The target is orotate phosphoribosyltransferase from Nitrososphaerota.

Target sequence: MFEKMQALIDIVKKKGIVVDDITLSSGEKSEYYYDLKNVSLDPEAIDIIGDLLLEEIVLKYGKVKSVGGLASGAIPLVTAVVLKSSNSVEGINGFFVRKERNPHGLQKIIEGKIIPPVVIVDDVMTTGGSIRLAIEALRQEGFNVEGVFTVLDREENNELRKTFKCFSLLKHSQFKPFIEEHVKRKKKTKIEN

Starting binder sequence: MTKEQQKKVLKRMLGVIKLALYNGEITKEEYDEMVKKAIEMYEAGAKDFTSETLSKEVRKVMR

Backbone model:
């Protein structure tokens, strides 16, 4: 069917899911989490992600001139989209938002040139916190965000979805059977040790 | 726009159309028609053969 999408799914299974007993930043306990940095830094995966993110952005908006997100997790994605766009008639500029500590507190700094219209990318849609930080930094500079594109959506409710159209390449539901099986295997290994 | 540039645009737009089908946003019949249209515009050397123009056509039929 869609060989690129299946290849990306396989890489996420191999490199992007950690099965372990953890406490999330929310205080909730979990037996797994998504860590997509090993996916976005994989040469096969980032090639696919760049194509699919660019194609989804073009499909939804067509006129987008800038893509960005919150450092550091978004930077590989931004760069991949910029690179893939450079061979089309309508290139897309990249930017990212970083935090900088200074004597007056925490400051948000935009690196790169922004030409509207603007979209935001990130690796995993969860609470939307990282994305909101990037959007706020842009708004303080007078830029509106057209939409939000992520590699994987955890399929959790959040306030961001009320204000912005959010799109993803992958959904948590595509990985649930895999995760459940591996959680079971880890519990079995723990008991036998 | 050069022939090589137009070929790269065509390849990108065929990817966009395939993604729309994969997402369930267009039917197989709509996919076939959009592919045919993209190829026809490429072969005709259309001045407006751009990602914006073609993606706009896909959005007109999306669910």
């Amino acid at each position: 069917m869609f060989e690129k999408m299946q290849a990306l799914i396989d890489i996420v299974k191999k490199k992007g899911i950690v099965v372990d007993d953890i406490t999330l930043s929310s205080g909730e306990k979990s037996e797994y989490y998504y860590d997509l940095k090993n996916v976005s830094l994989d040469p096969e995966a980032i090639d696919i992600i760049g194509d699919l993110l660019l194609e989804e952005i073009v499909l939804k908006y067509g006129k987008v001139k800038s893509v960005g997100g919150l450092a550091s997790g978004a930077i590989p994605l931004v760069t991949a989209v910029v690179l893939k766009s450079s061979n089309s008639v309508e290139g897309i500029n990249g930017f990212f938002v970083r935090k900088e500590r200074n004597p007056h507190g925490l400051q948000k700094i935009i690196e790169g040139k922004i030409i509207p219209p603007v979209v935001i990318v990130d690796d995993v849609m969860t609470t939307g916190g990282s994305i909101r930080l990037a959007i706020e930094a842009l708004r303080q500079e007078g830029f509106n965000v057209e939409g939000v594109f992520t590699v994987l959506d955890r399929e959790e409710n959040n306030e961001l979805r009320k204000t912005f159209k959010c799109f993803s390449l992958l959904k948590h539901s595509q990985f649930k059977p895999f995760i459940e099986e591996h959680v079971k295997r880890k519990k079995k290994t723990k008991i036998e040790n | 726009m050069t022939k090589e540039q137009q070929k790269k645009v065509l390849k990108r737009m065929l990817g966009v159309i395939k993604l729309a089908l994969y997402n369930g946003e267009i039917t197989k019949e709509e996919y076939d028609e959009m592919v045919k249209k993209a190829i026809e515009m490429y072969e005709a050397g259309a001045k407006d053969f751009t990602s914006e123009t073609l993606s706009k056509e896909v959005r007109k039929v999306m669910r």

All structures and binding effects described here, however plausible, are computed rather than measured.

The first design, E25L/R59H, is predicted to bind far more weakly than the starting sequence. The binder's Glu25 originally forms a salt bridge with target Lys60, while its Arg59 hydrogen-bonds to the backbone of target Val58 and Leu59. Leucine lacks the charge and histidine the reach, so either edit could explain why no reliable complex emerges.

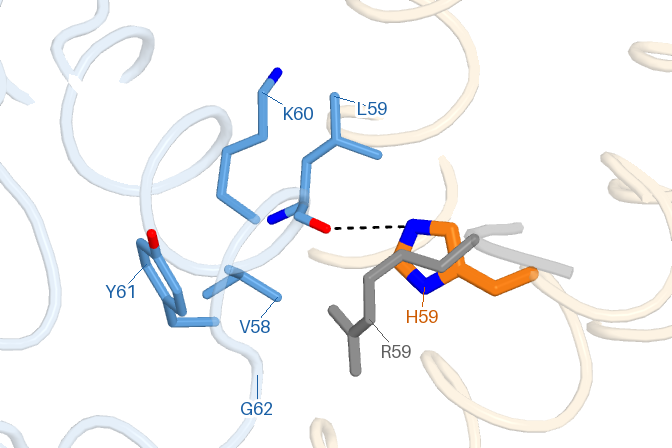
R59H near target Val58, Leu59 and Lys60, with the old side chain gray, the new one orange and target residues blue. Each close-up shows one of several predicted models, with close polar atoms joined by dashes; the description keeps to bonds found in a majority of the models.

With R12E/S51D/S55P/R59K applied instead, predicted binding is greatly reduced, and the binder's placement becomes uncertain. Its Arg12 normally pairs with target Asp51 and Glu55, which would probably repel a glutamate. Proline may also distort binder helix 3, but these effects cannot be separated.

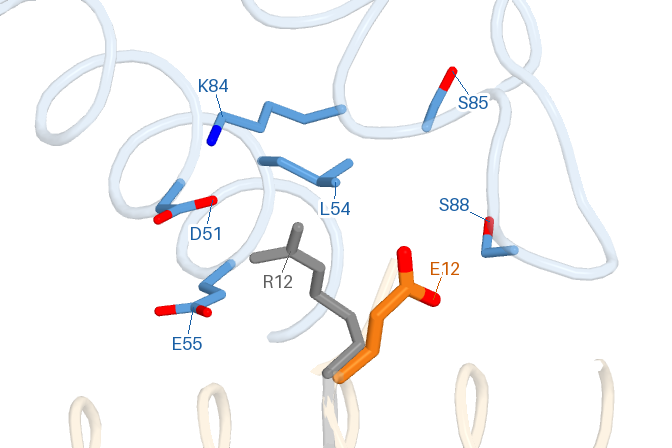
R12E, overlaid on the earlier pose, near target Asp51, Leu54 and Glu55.

What L19H does is sharply reduce predicted binding. Binder Leu19 lies against target Phe2, Glu55 and Glu56, whereas the histidine design finds no dependable fit. A rigid polar ring may suit this site poorly.

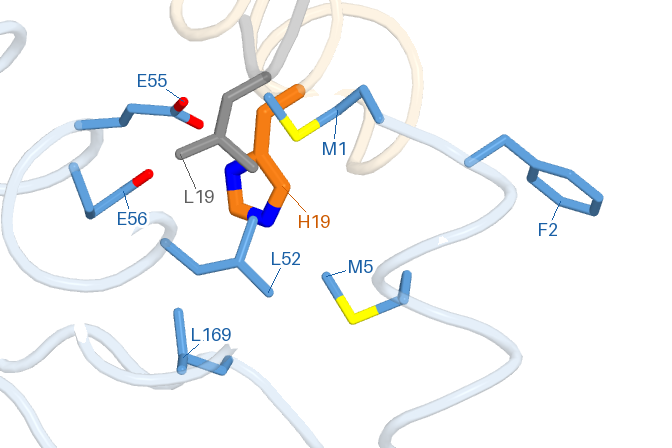
L19H beside target Phe2, Glu55 and Glu56.

With I17L/S51L, the binder is expected to bind more tightly. Its residue 51, in helix 3, trades a hydrogen bond to target Glu90 for nonpolar contact with target Val58. That is the likelier cause, though not isolated, since binder residue 17 makes no lasting target contact in either form. This design becomes the parent sequence, the base for further edits.

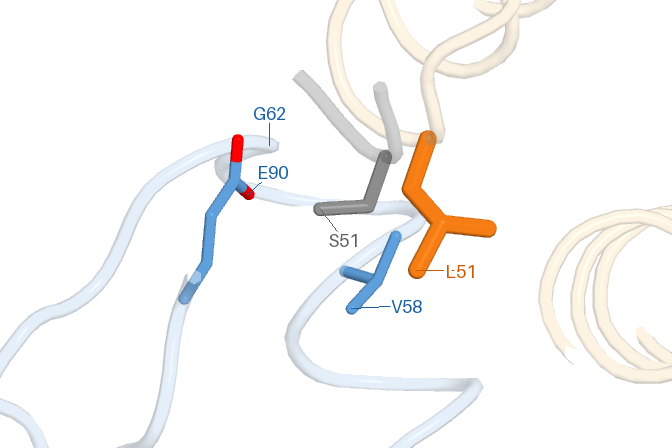
S51L beside target Val58, Gly62 and Glu90.

Compared with the parent sequence, K8R/G15N/A20R/N23L is predicted to be a far weaker binder, and it has no well-defined docking position. Arginine may crowd target Leu59, where the binder's small Ala20 rests, and leucine cannot reproduce the hydrogen bond from binder Asn23 to target Glu56. The other two edits may contribute as well.

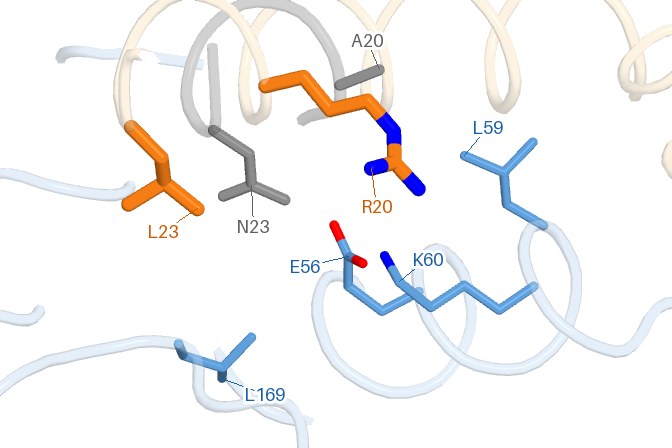
A20R and N23L near target Glu56, Leu59 and Lys60.

With G15R/S55E applied, modelled binding is much reduced. Binder Gly15 only grazes target Glu55, and binder Ser55 lightly brushes target Val58, Leu59 and Gly62. Long side chains may not fit at these positions, although there is no trustworthy new structure to confirm this.

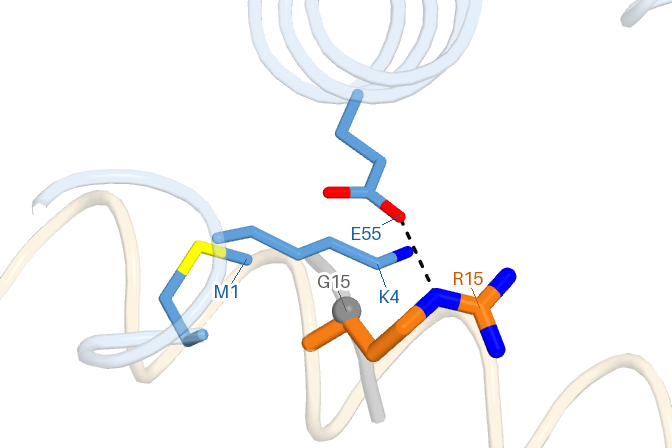
G15R near target Met1, Lys4 and Glu55.

The predicted effect of M41R is to boost binding, and the edit joins the parent sequence. Neither side chain at this helix 2 position steadily touches the target. Elsewhere, binder Lys8 and Arg12 gain contacts with target Ser88, and binder Leu51 with target Val89. The benefit seems indirect, and the contacts do not reveal how it arises.

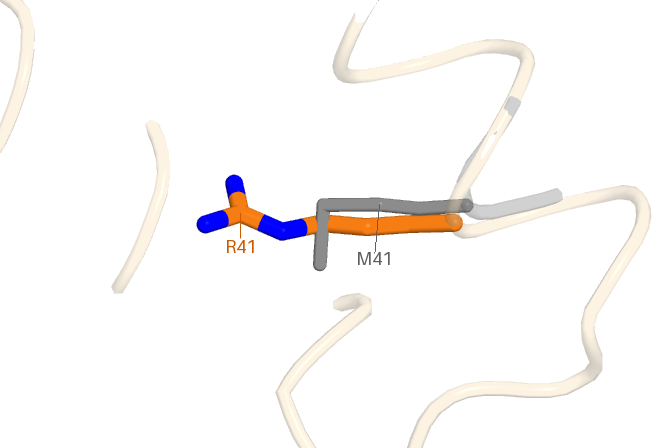
M41R, with no target residue close enough to draw.

With R12K/L19V, the binder is expected to hold far less tightly. Its Lys12 touches target Leu54 and the backbone of target Lys84, but loses arginine's salt bridges to Asp51 and Glu55 and hydrogen bond to Ser88. Positive charge alone thus appears insufficient. Binder Val19 keeps leucine's partners, though it may share the blame, while binder Lys8 and Leu51 lose their packing.

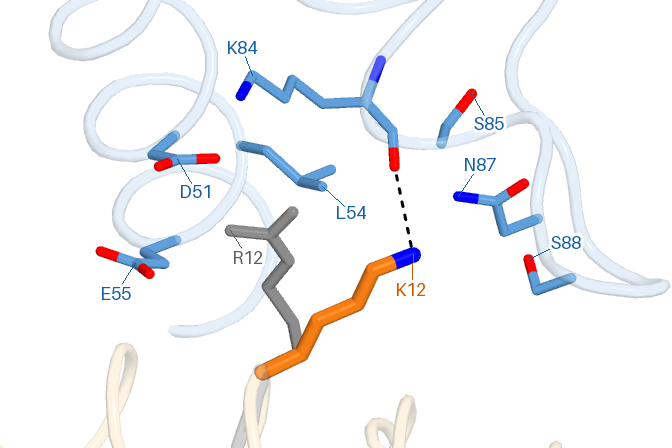
R12K among target Asp51, Leu54, Glu55, Lys84 and Ser88.

Against the parent sequence, K8R/V16Y gives much weaker computed binding. Binder Val16 nestles against target Glu55, Val58 and Leu59. Tyrosine loses the Leu59 contact, as does binder Ala20, suggesting that the bulky ring pushes helix 1 away. Binder residue 8 also gives up target Ser88 for a glancing contact with Asn87.

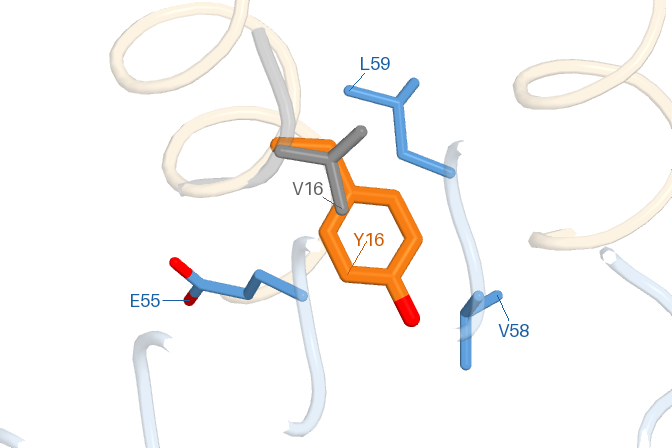
V16Y beside target Glu55, Val58 and Leu59.

With Q5E/K18E/L19R/D48N applied, predicted binding is enhanced, and all four edits enter the parent sequence. Binder Arg19 gives up target Phe2 but stays against Glu55 and forms a salt bridge with Glu56. Unlike histidine or valine, it offers a long, positively charged side chain to this acidic patch. Binder Glu18 adds a hydrogen bond to the backbone of target Phe2, and binder Leu21 and Tyr31 now meet target Met1. The binder's Glu5 and Asn48 make little or no contact, so positions 18 and 19 are the likelier contributors, though neither edit is tested alone.

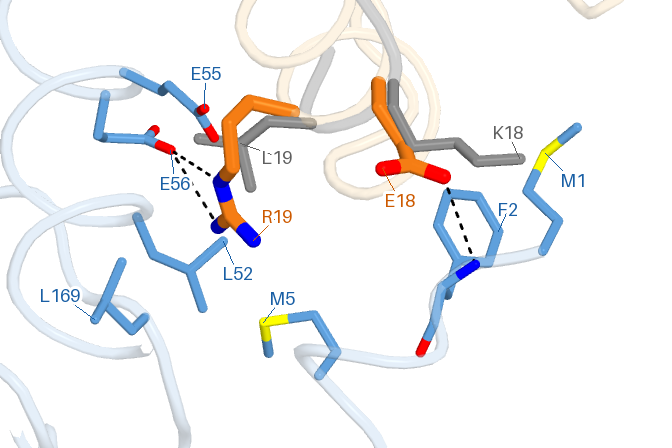
L19R and K18E near target Met1, Phe2, Glu55 and Glu56.

What E52V/R59E does is cut predicted binding severely, leaving no convincing bound arrangement. In the parent sequence, Glu52 lies against target Gly62 and Lys63, and Arg59 hydrogen-bonds to the backbone of target Val58 and Leu59. Glutamate cannot donate such bonds to backbone carbonyls, which plausibly explains part of the loss.

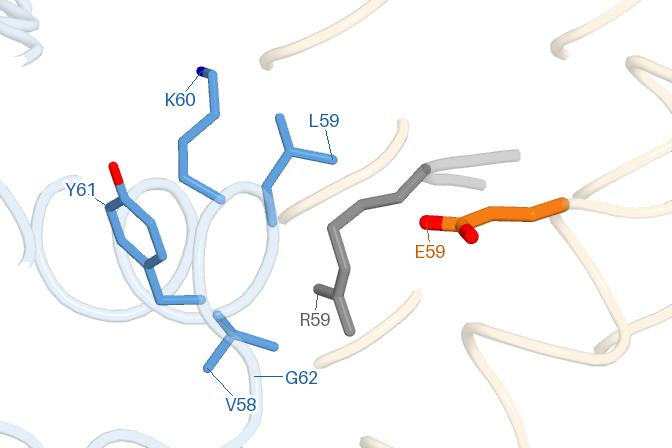
R59E, overlaid on the earlier pose, near target Val58, Leu59 and Lys60.

With G15N alone, the binder is expected to bind far less tightly. Asparagine presses against target Glu55, which glycine only skims, but binder Glu18 loses its hold on target Phe2 and binder Leu21 leaves target Met1. The added side chain seems to act as a wedge, consistent with both earlier designs that replace this glycine.

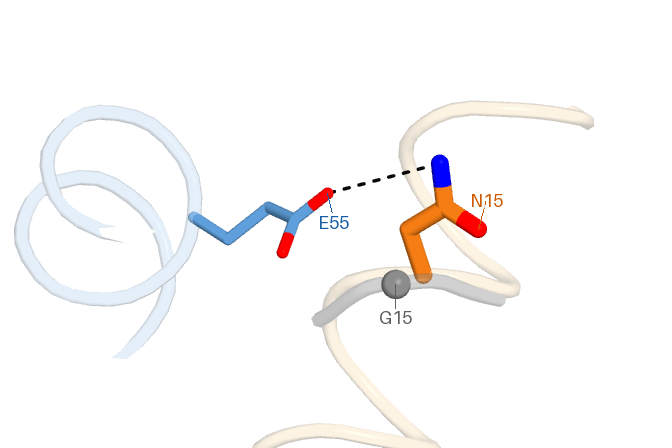
G15N beside target Glu55.

Relative to the parent sequence, N23H/E25N is predicted to bind more weakly. Binder His23 preserves the hydrogen bond to target Glu56, but binder Asn25 loses the salt bridge to target Lys60, and binder Glu52 and Met62 lose packing. The bridge may be worth more than relief from the repulsion between binder Glu25 and target Glu56.

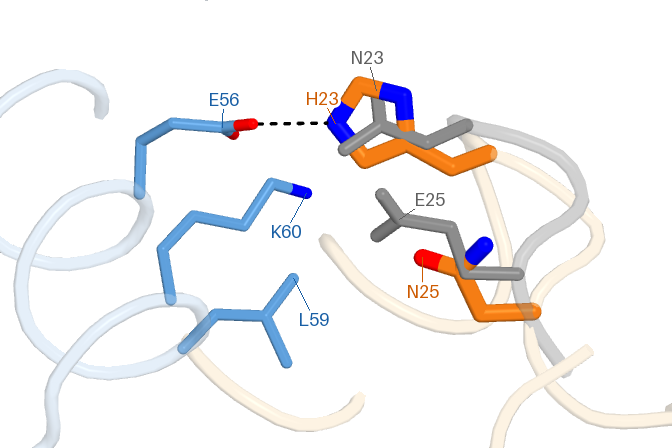
N23H and E25N near target Glu56, Leu59 and Lys60.

With Y22F applied, modelled binding is roughly maintained, and the parent sequence keeps its tyrosine. Either ring rests on target Phe2 and Met5. Only tyrosine hydrogen-bonds to target Gln174, so that bond appears to add little.

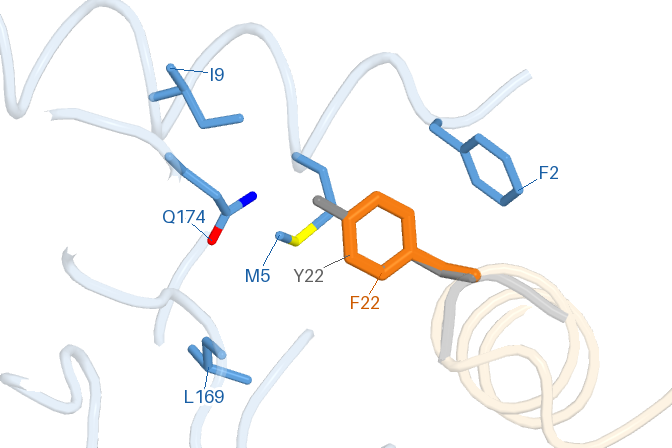
Y22F beside target Phe2, Met5 and Gln174.

The computed effect of V9M/V16N is a steep drop in binding, with no reliable placement on the target. Binder Val9 sits at the fringe, near target Ser88 and Val89, whereas binder Val16 covers target Val58 and Leu59. Burying a polar amide against that nonpolar pair is probably costly, although the methionine may also matter.

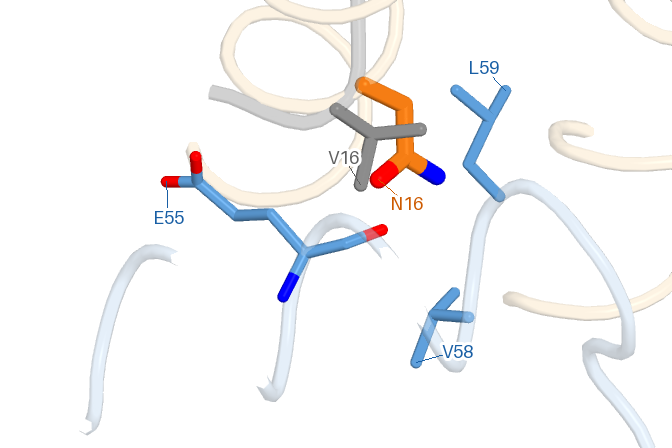
V16N near target Glu55, Val58 and Leu59.

The best design overall carries Q5E/I17L/K18E/L19R/M41R/D48N/S51L. Its complex is modelled with confidence, and it is predicted to bind far better than the starting sequence.

Final binder sequence: MTKEEQKKVLKRMLGVLERALYNGEITKEEYDEMVKKAIERYEAGAKNFTLETLSKEVRKVMR

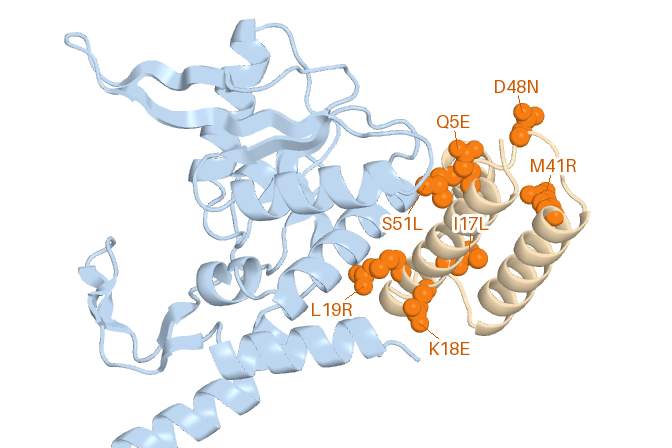
The final complex, with the target pale blue, the binder pale orange and side chains that differ from the start as orange spheres.

The predictions favor a binder whose helices 1 and 3 cover target Val58 and Leu59 with nonpolar side chains: compact Val16 and Ala20, supported by the binder's Leu51, Val58 and Met62. Around this patch they favor complementary charges, with binder Arg12 facing target Asp51 and Glu55, binder Arg19 facing target Glu56, and binder Glu25 facing target Lys60. Binder Glu18 and Arg59 hydrogen-bond to the target's backbone, and either tyrosine or phenylalanine at binder position 22 covers target Phe2 and Met5. Binder Arg41 is favored too, despite making no steady contact.

The clearest things to avoid in the binder, each shown by a single edit, are asparagine in place of Gly15 and histidine at position 19. Combined edits also argue, less directly, against bulky or polar residues at 16 and 20, and against replacing Arg12, Glu25 or Arg59, even when lysine preserves an arginine's charge.